Student: The target is non-specific lipid-transfer protein 2 from Brassica napus, and the site is a surface of helices and adjoining loops. The binder is a nanobody, with both chains numbered sequentially rather than by an antibody scheme.

Target: ALSCGTVSGYVAPCIGYLTQNGPLPRGCCTGVTNLNNMARTTPDRQQACRCLVGAANSFPTLNAARAAGLPKACGVNIPYKISKSTNCNSVR

Starting binder: EVQLVESGGGLVQPGGSLRLSCAASGFTSSINSMAWYRQAPGKGRELVAGIFPGGLIYYADSVKGRFTISRDNAKNTLYLQMNSLRPEDTAVYYCAAVSRSPLTPEGKAHWGQGTLVTVSS

The predicted pose of the binder on its target:
């Protein structure tokens, strides 16, 4: 099963971009791509979503626009918005 | 009610070391994450290091290899060991924690008052 430890590890390089005014690192987009490739089933995609929402909620300085736009910025088709409030049960 | 109290700041010479502590008290819900931020004069608050769900430990590139974050969960105390300090590390260092409860499922951020670290010769 997909763990939130694994999910967090893939997106850890994104933290500076998402919480500060830093640039978008290549390692961040590599991580987003790898996460998307690992989440192959609906339950996996729902679990990844829950892990990302939990991670987003751990950062009081999260840039909401950057978080929501991260999949597009990395060229990755993720069928939900990364935010503190995304409904992960609706992810297919 | 909820309090985060930082200590350990002070004046040190370049190359020196300091250890910051943040004692958390008054939490009735679980602490989801704890982190150190810093704010230099005239600048915004910057995430320095944090301990986040899933065992994730983050360090800003500017401090990686020099600072070590740790947490004593039994005492709800967060530490930052700062080695090889440089003048650009001069800032007020803030402890932050995010807690969650059924009443605050999105989490609630808590901040300490800050402790001043000055690095100069």
């Amino acid at each position: 099963a997909l763990s939130c430890g694994t999910v967090s590890g893939y997106v850890a390089p994104c933290i500076g971009y998402l919480t500060q005014n830093g640039p978008l690192p290549r390692g961040c987009c590599t991580g987003v791509t790898n996460l998307n490739n690992m989440a192959r089933t609906t339950p996996d995609r729902q679990q990844a979503c829950r892990c990302l929402v939990g991670a987003a909620n751990s950062f009081p300085t999260l840039n909401a626009a950057r978080a929501a736009g991260l999949p597009k910025a990395c060229g990755v088709n993720i069928p939900y918005k990364i935010s503190k409030s995304t409904n992960c049960n609706s992810v297919r | 009610e909820v309090q985060l109290v930082e200590s350990g700041g002070g004046l040190v010479q370049p190359g020196g070391s300091l250890r910051l502590s943040c004692a958390a008290s008054g939490f009735t819900s679980s602490i989801n994450s704890m982190a150190w931020y810093r704010q230099a004069p005239g600048k915004g608050r910057e995430l320095v290091a944090g301990i986040f769900p899933g065992g994730l430990i983050y360090y800003a590139d500017s401090v990686k290899g020099r600072f070590t974050i740790s947490r004593d969960n039994a005492k709800n105390t967060l530490y930052l060991q700062m080695n090889s300090l440089r003048p650009e590390d001069t800032a007020v260092y803030y402890c932050a924690a995010v807690s969650r409860s059924p009443l605050t499922p999105e989490g609630k951020a808590h901040w300490g008052q800050g402790t001043l670290v000055t690095v100069s010769s």

How do they meet?

Tutor: All structures and binding effects here are computed, not measured. The binder's Asn32 and Ser33 hydrogen-bond to target Ser58, and its Phe52 covers target Ser58 and Phe59. Binder Val98 lies against target Ser58 and Pro60, while framework Tyr37 and Trp111 reach target Thr61. Each variant is compared with the parent sequence, the best design so far.

Student: Tell me whether S33T with L56Y leaves binding better or worse.

Tutor: Neither; predicted binding looks about equal, so the parent sequence stays. In CDR1, Thr33 keeps the hydrogen bond to the backbone of target Ser58, and in CDR2, Tyr56 touches target Ala12 as leucine does. The substitutions seem to preserve existing roles, although binder Asn32 and Ala109 lose contacts.

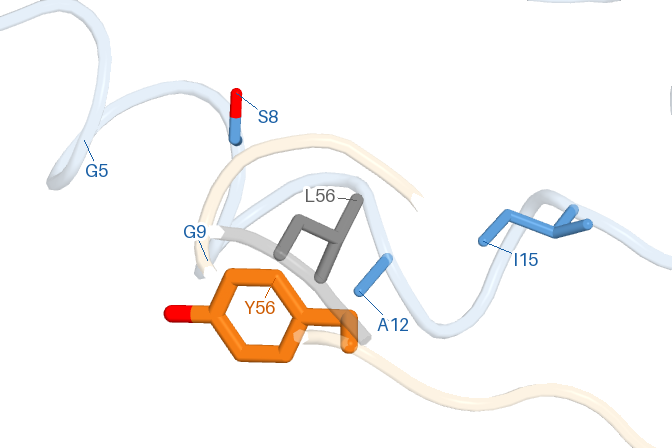
L56Y near target Ser8, Ala12 and Ile15, with the old side chain gray, the new one orange and target residues blue. Throughout, dashed lines are the polar contacts of just the one model drawn; the text counts only contacts that most of the models share.

Student: What is your verdict on L56F with V98H: a help, a hindrance, or neither?

Tutor: A predicted hindrance. Binder Leu56 normally meets target Ala12, and Val98 in CDR3 meets target Ser58 and Pro60, but this variant cannot be placed reliably. A larger, polar histidine may fit valine's spot poorly, though either substitution could be responsible.

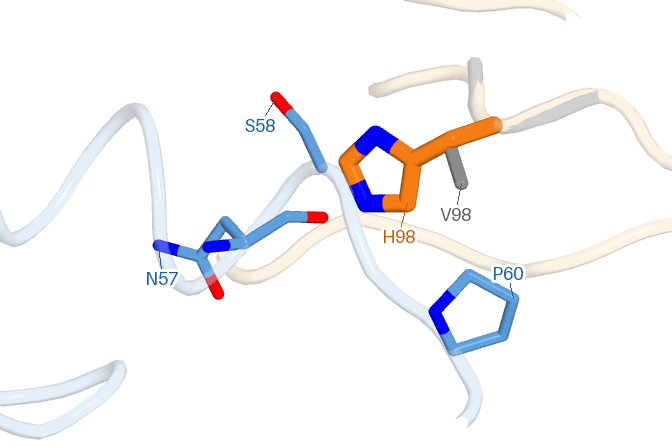
V98H near target Asn57, Ser58 and Pro60, with the variant laid onto the parent's pose.

Student: With S33T and V98Y, is binding tightened or loosened?

Tutor: Loosened, by the look of the prediction, and no dependable binding arrangement emerges. Since S33T is tolerated alongside L56Y, suspicion falls on binder Tyr98, whose ring may crowd target Ser58 and Pro60 where valine fits.

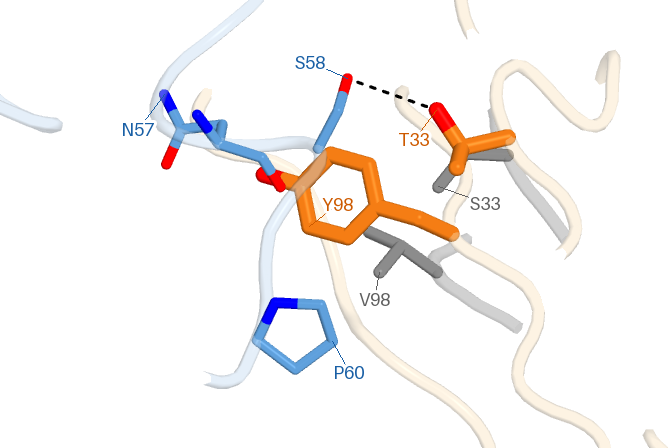
V98Y and S33T beside target Asn57, Ser58 and Pro60.

Student: I'm thinking about S33Y with P53G. Worth it?

Tutor: Probably not; binding is predicted to fall. Binder Ser33 and Pro53 both engage target Ser58, and their replacements' contacts are uncertain. Tyrosine may be too bulky, or glycine may make CDR2 too flexible.

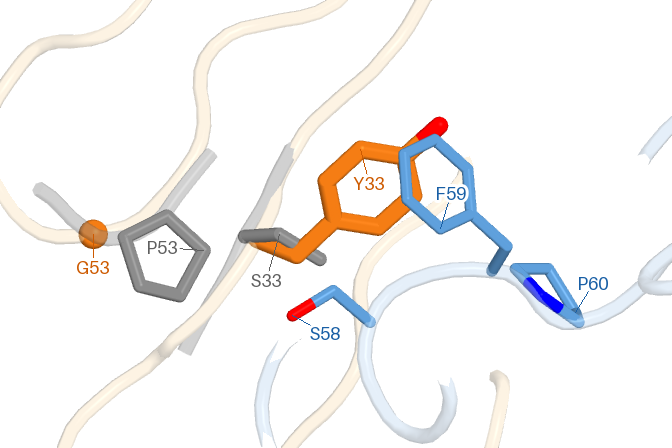
S33Y and P53G near target Ser58, Phe59 and Pro60, with the variant overlaid on the parent's pose.

Student: What happens when the binder carries N32H?

Tutor: Predicted binding stays about level. Like asparagine, His32 hydrogen-bonds to target Ser58; it also rests against that residue and bonds to the backbone of target Gly54. The extra polar contact may only repay the cost of displacing water. The starting binder remains the parent sequence.

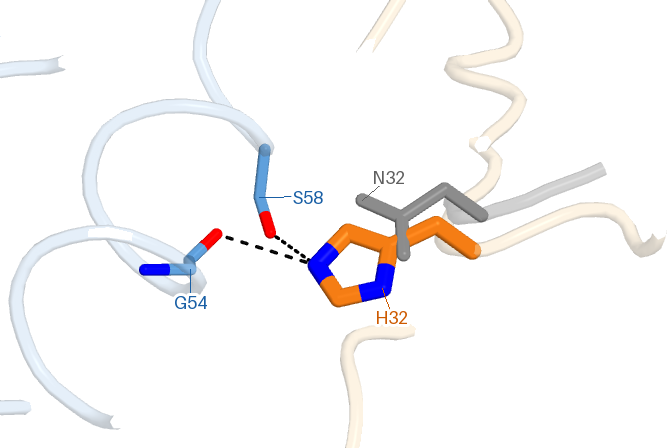
N32H beside target Gly54 and Ser58.

Student: Does G54F in the binder leave binding better or worse?

Tutor: Far better, as modelled, and it enters the parent sequence. This CDR2 glycine has no lasting target contact, whereas phenylalanine lies against target Cys4 and Gly5. Glycine in a helix leaves backbone exposed, plausibly offering a flat seat for a ring. Binder Leu56 also gains target Ile15, while Asn32 loses its hydrogen bond.

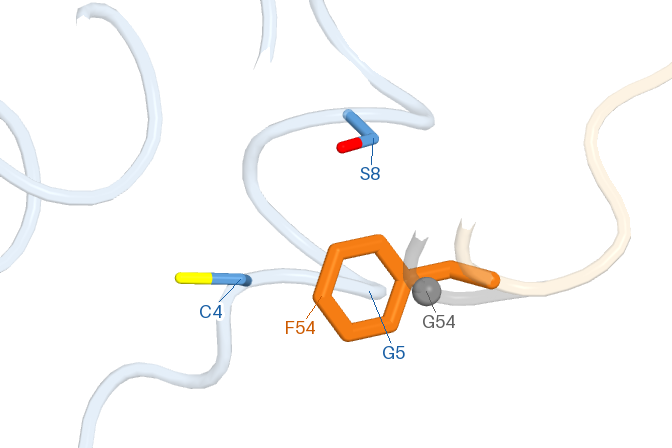
G54F beside target Cys4, Gly5 and Ser8.

Student: Is F52V with P53T a help, a hindrance, or neither?

Tutor: A large hindrance, the prediction says. Binder Val52 still touches target Phe59 and adds Ser58, but Thr53 gives up proline's contact with Ser58. Binder Phe54 also slips off target Gly5. Losing an aromatic ring and a rigid proline together may reshape CDR2.

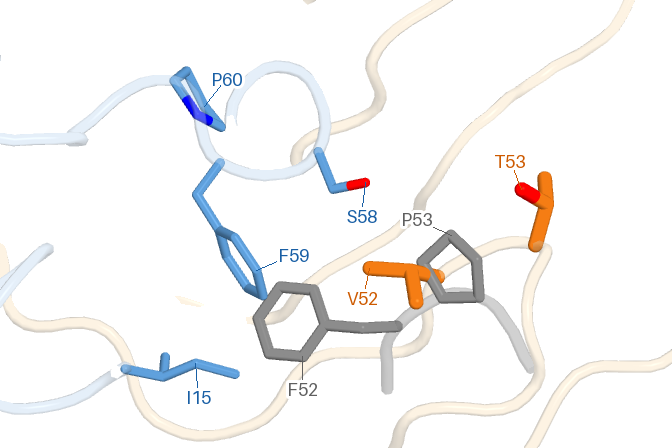
F52V and P53T near target Ile15, Ser58 and Phe59.

Student: Do A35I and V98F tighten binding or loosen it?

Tutor: They loosen it greatly in the prediction, leaving no trustworthy pose. Binder Ala35 in CDR1 has no stable target contact, while Val98 already fits against target Ser58 and Pro60. Enlarging both may overfill the space.

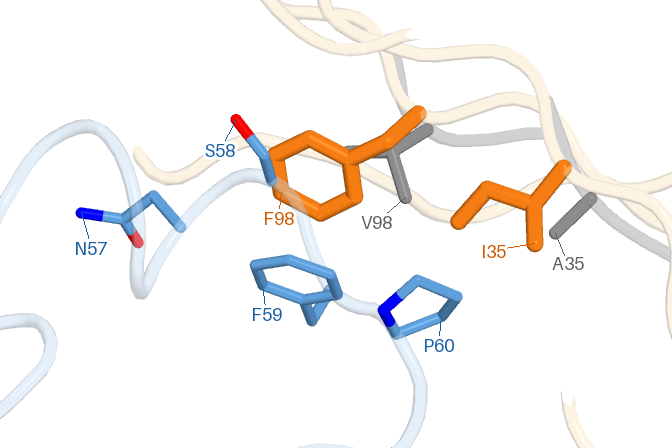
V98F and A35I near target Ser58, Phe59 and Pro60.

Student: How about F54G with R100K? Worth it?

Tutor: Probably not; a steep fall in binding is predicted. Restoring the binder's glycine removes the contacts with target Cys4 and Gly5. At CDR3 position 100, neither the parent's arginine nor lysine holds the target steadily. Given the result for G54F alone, the missing ring is the likely cause.

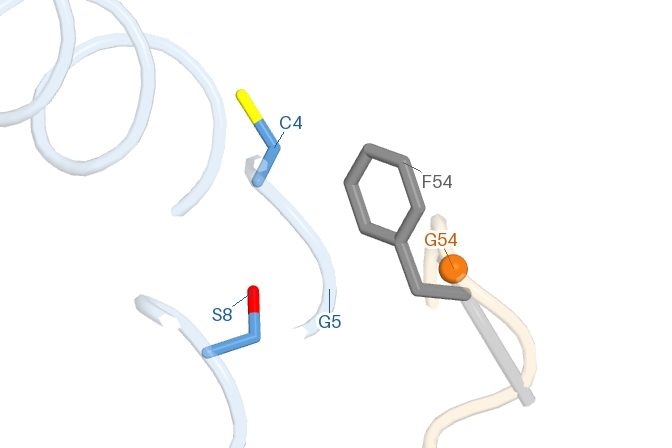
F54G beside target Cys4, Gly5 and Ser8.

Student: What happens to binding with A35L and V98Q?

Tutor: It is expected to deteriorate. Binder Leu35 newly reaches target Pro60, and Gln98 adds target Asn57 to valine's contacts. However, binder Tyr37 loses its hydrogen bond to the backbone of target Thr61, and binder Pro53 and Leu56 shed contacts too. The longer side chains may gain their reach by displacing the rest of the interface.

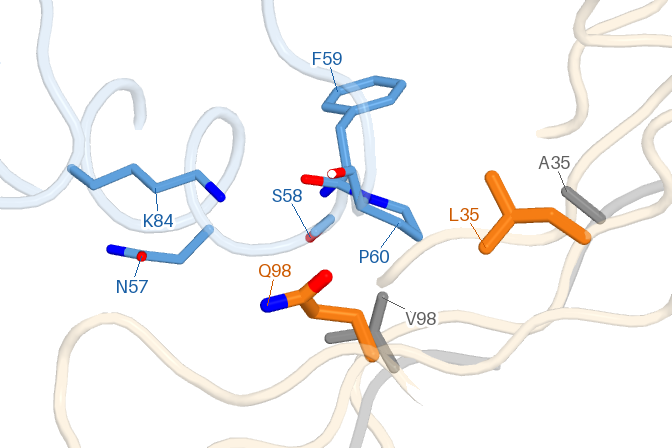
V98Q and A35L near target Asn57, Ser58 and Pro60.

Student: Tell me whether F54Y with Y58L makes binding better or worse.

Tutor: Far worse, as computed. Binder Tyr54 keeps target Cys4 and Gly5. Further along CDR2, Leu58 keeps target Ile15 but trades Gly16 for Phe59, and binder Tyr37, Leu47 and Leu56 each lose a contact. I suspect the loss of the flat ring at binder position 58, though that substitution is not isolated.

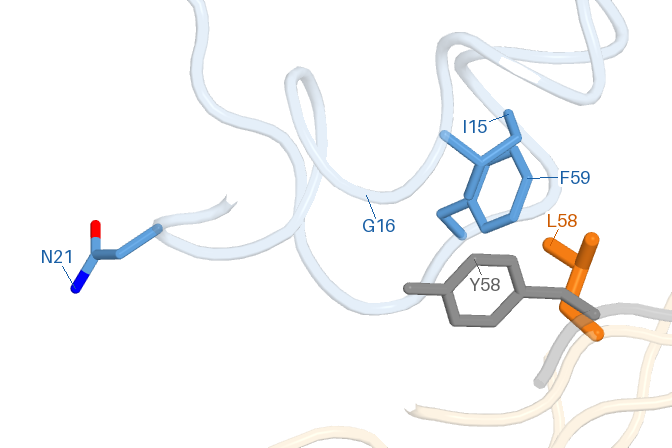
Y58L among target Ile15, Gly16, Asn21 and Phe59.

Student: And your verdict on F54L with A96L?

Tutor: A major predicted hindrance. In the parent sequence, Phe54 covers target Cys4 and Gly5, and Ala96 in CDR3 touches target Pro60. The variant's placement is too uncertain to assign contacts. Leucine could be a poor stand-in for the ring, too large for alanine's spot, or both.

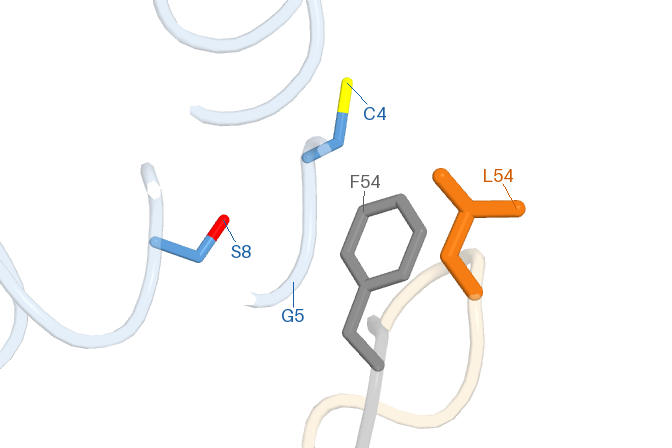
F54L near target Cys4, Gly5 and Ser8.

Student: With F54M and Y58F, is binding tightened or loosened?

Tutor: Loosened, going by the prediction. Binder Met54 retains target Cys4 and Gly5, and Phe58 retains target Ile15 and Gly16, so the contacts don't explain it. Methionine's flexibility or the missing tyrosine hydroxyl might matter.

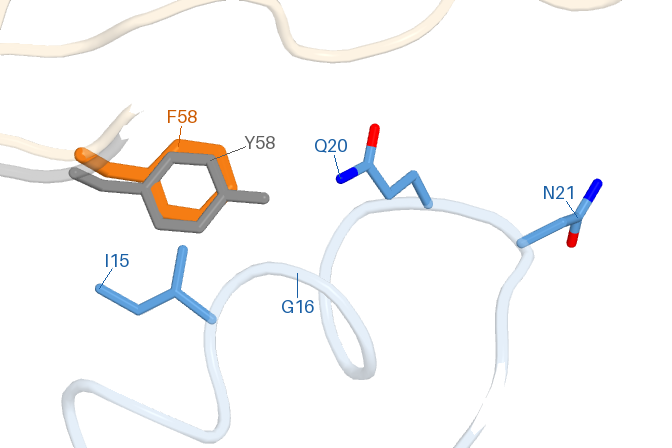
Y58F beside target Ile15, Gly16, Gln20 and Asn21.

Student: I'm thinking about N32V with G107Y. Worth it?

Tutor: Probably, yes. A gain in binding is predicted, and both join the parent sequence. Binder Asn32 only grazes target Ser58, whereas valine settles against it. In CDR3, Gly107 hardly reaches target Asn57, whereas tyrosine rests on it. Binder Phe52 also picks up target Ser58. Closer packing around this helix may explain the gain, but neither substitution can take sole credit.

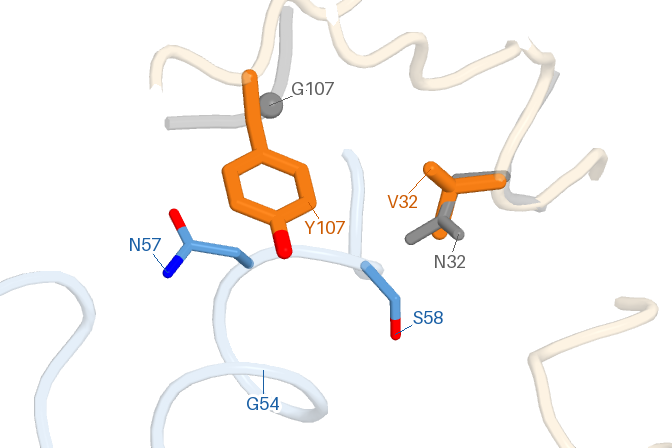
G107Y and N32V beside target Gly54, Asn57 and Ser58.

Student: What happens when the binder carries L56F and Y58F?

Tutor: Modelled binding deteriorates. Binder Phe56 touches target Ala12 and Ile15 just as leucine does. Phe58 keeps target Ile15 but loses Gly16 and the hydrogen bond to target Gln20. Both variants containing Y58F fare worse, suggesting that the hydroxyl is useful, although each carries another substitution.

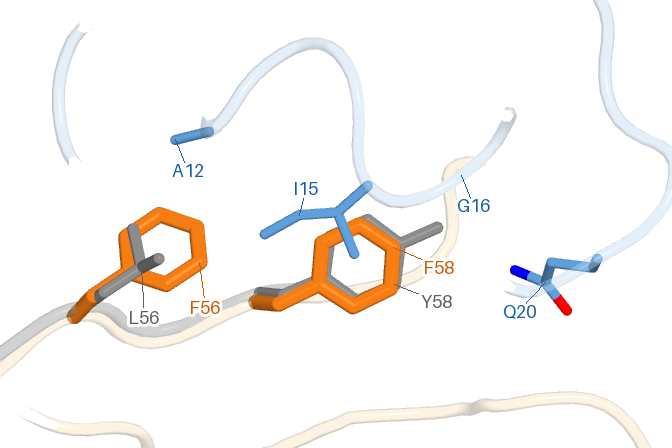
Y58F and L56F near target Ala12, Ile15, Gly16 and Gln20.

Student: Is binding better or worse with V32T and V98D?

Tutor: Much worse in the prediction, with no reliable pose. Both binder valines lie against target Ser58, and Val98 also meets target Pro60. Threonine adds polarity, and burying aspartate's charge beside a nonpolar proline is likely to be especially costly.

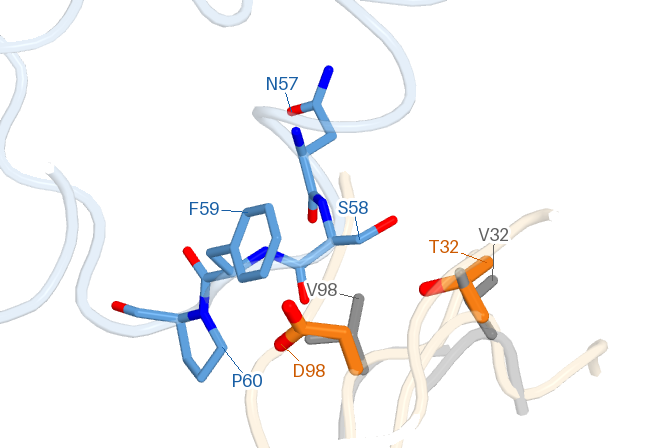
V98D and V32T near target Asn57, Ser58 and Pro60.

Student: Is F54Y with L56V a help, a hindrance, or neither?

Tutor: A predicted help, and both are carried forward. Binder Tyr54 keeps target Cys4 and Gly5 and adds Ser8, while Val56 leaves target Ala12 and Ile15 for Ser8. Binder Phe52 now reaches target Ile15. Binder Tyr58 gains a hydrogen bond to target Asn21, and Leu47 switches its backbone hydrogen bond from target Gln20 to Asn21. The smaller valine may let CDR2 settle differently. F54Y also appears in the unfavorable pairing with Y58L, so its own contribution is unresolved.

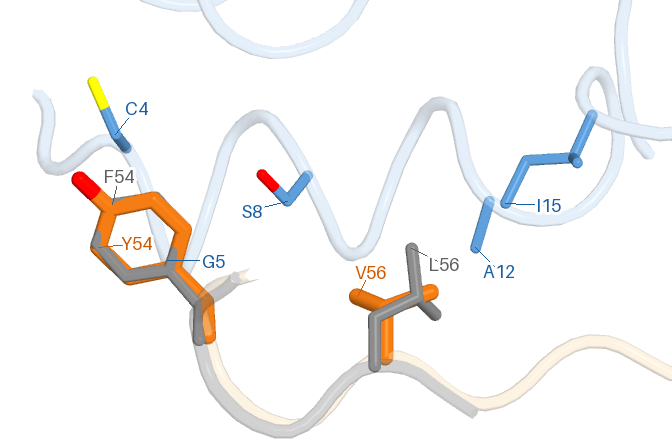
F54Y and L56V near target Cys4, Gly5, Ser8, Ala12 and Ile15.

Student: Which design comes out best overall?

Tutor: That last variant, which is predicted to bind far better than the start and differs from it by N32V, G54Y, L56V and G107Y.

Final binder: EVQLVESGGGLVQPGGSLRLSCAASGFTSSIVSMAWYRQAPGKGRELVAGIFPYGVIYYADSVKGRFTISRDNAKNTLYLQMNSLRPEDTAVYYCAAVSRSPLTPEYKAHWGQGTLVTVSS

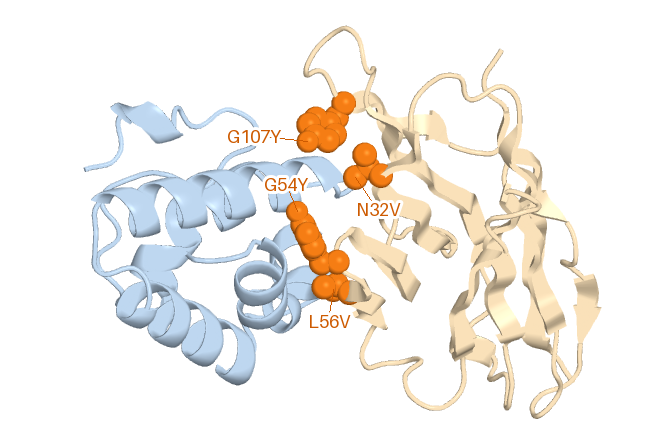
The whole final complex, with the target pale blue, the binder pale orange and side chains that differ from the start as orange spheres.

Student: So what does this target want from a binder?

Tutor: Most clearly, the predictions favor an aromatic ring at binder position 54, over target Cys4 and Gly5. They also favor binder Tyr58, offering a ring to target Ile15 and Gly16 and a hydrogen bond nearby. Binder Val32 and Tyr107 help as a pair around target Ser58 and Asn57, as do Tyr54 and compact Val56 by target Ser8.

Around the target's stretch from Ser58 to Thr61, they favor keeping the binder's small polar Ser33, rigid Pro53, small nonpolar Ala96 and Val98, and aromatic Tyr37, Phe52 and Trp111. They argue against removing the binder's rings at 52, 54 or 58, enlarging its alanines at 35 or 96, and putting bulk or charge at 98, though most of those warnings rest on paired substitutions.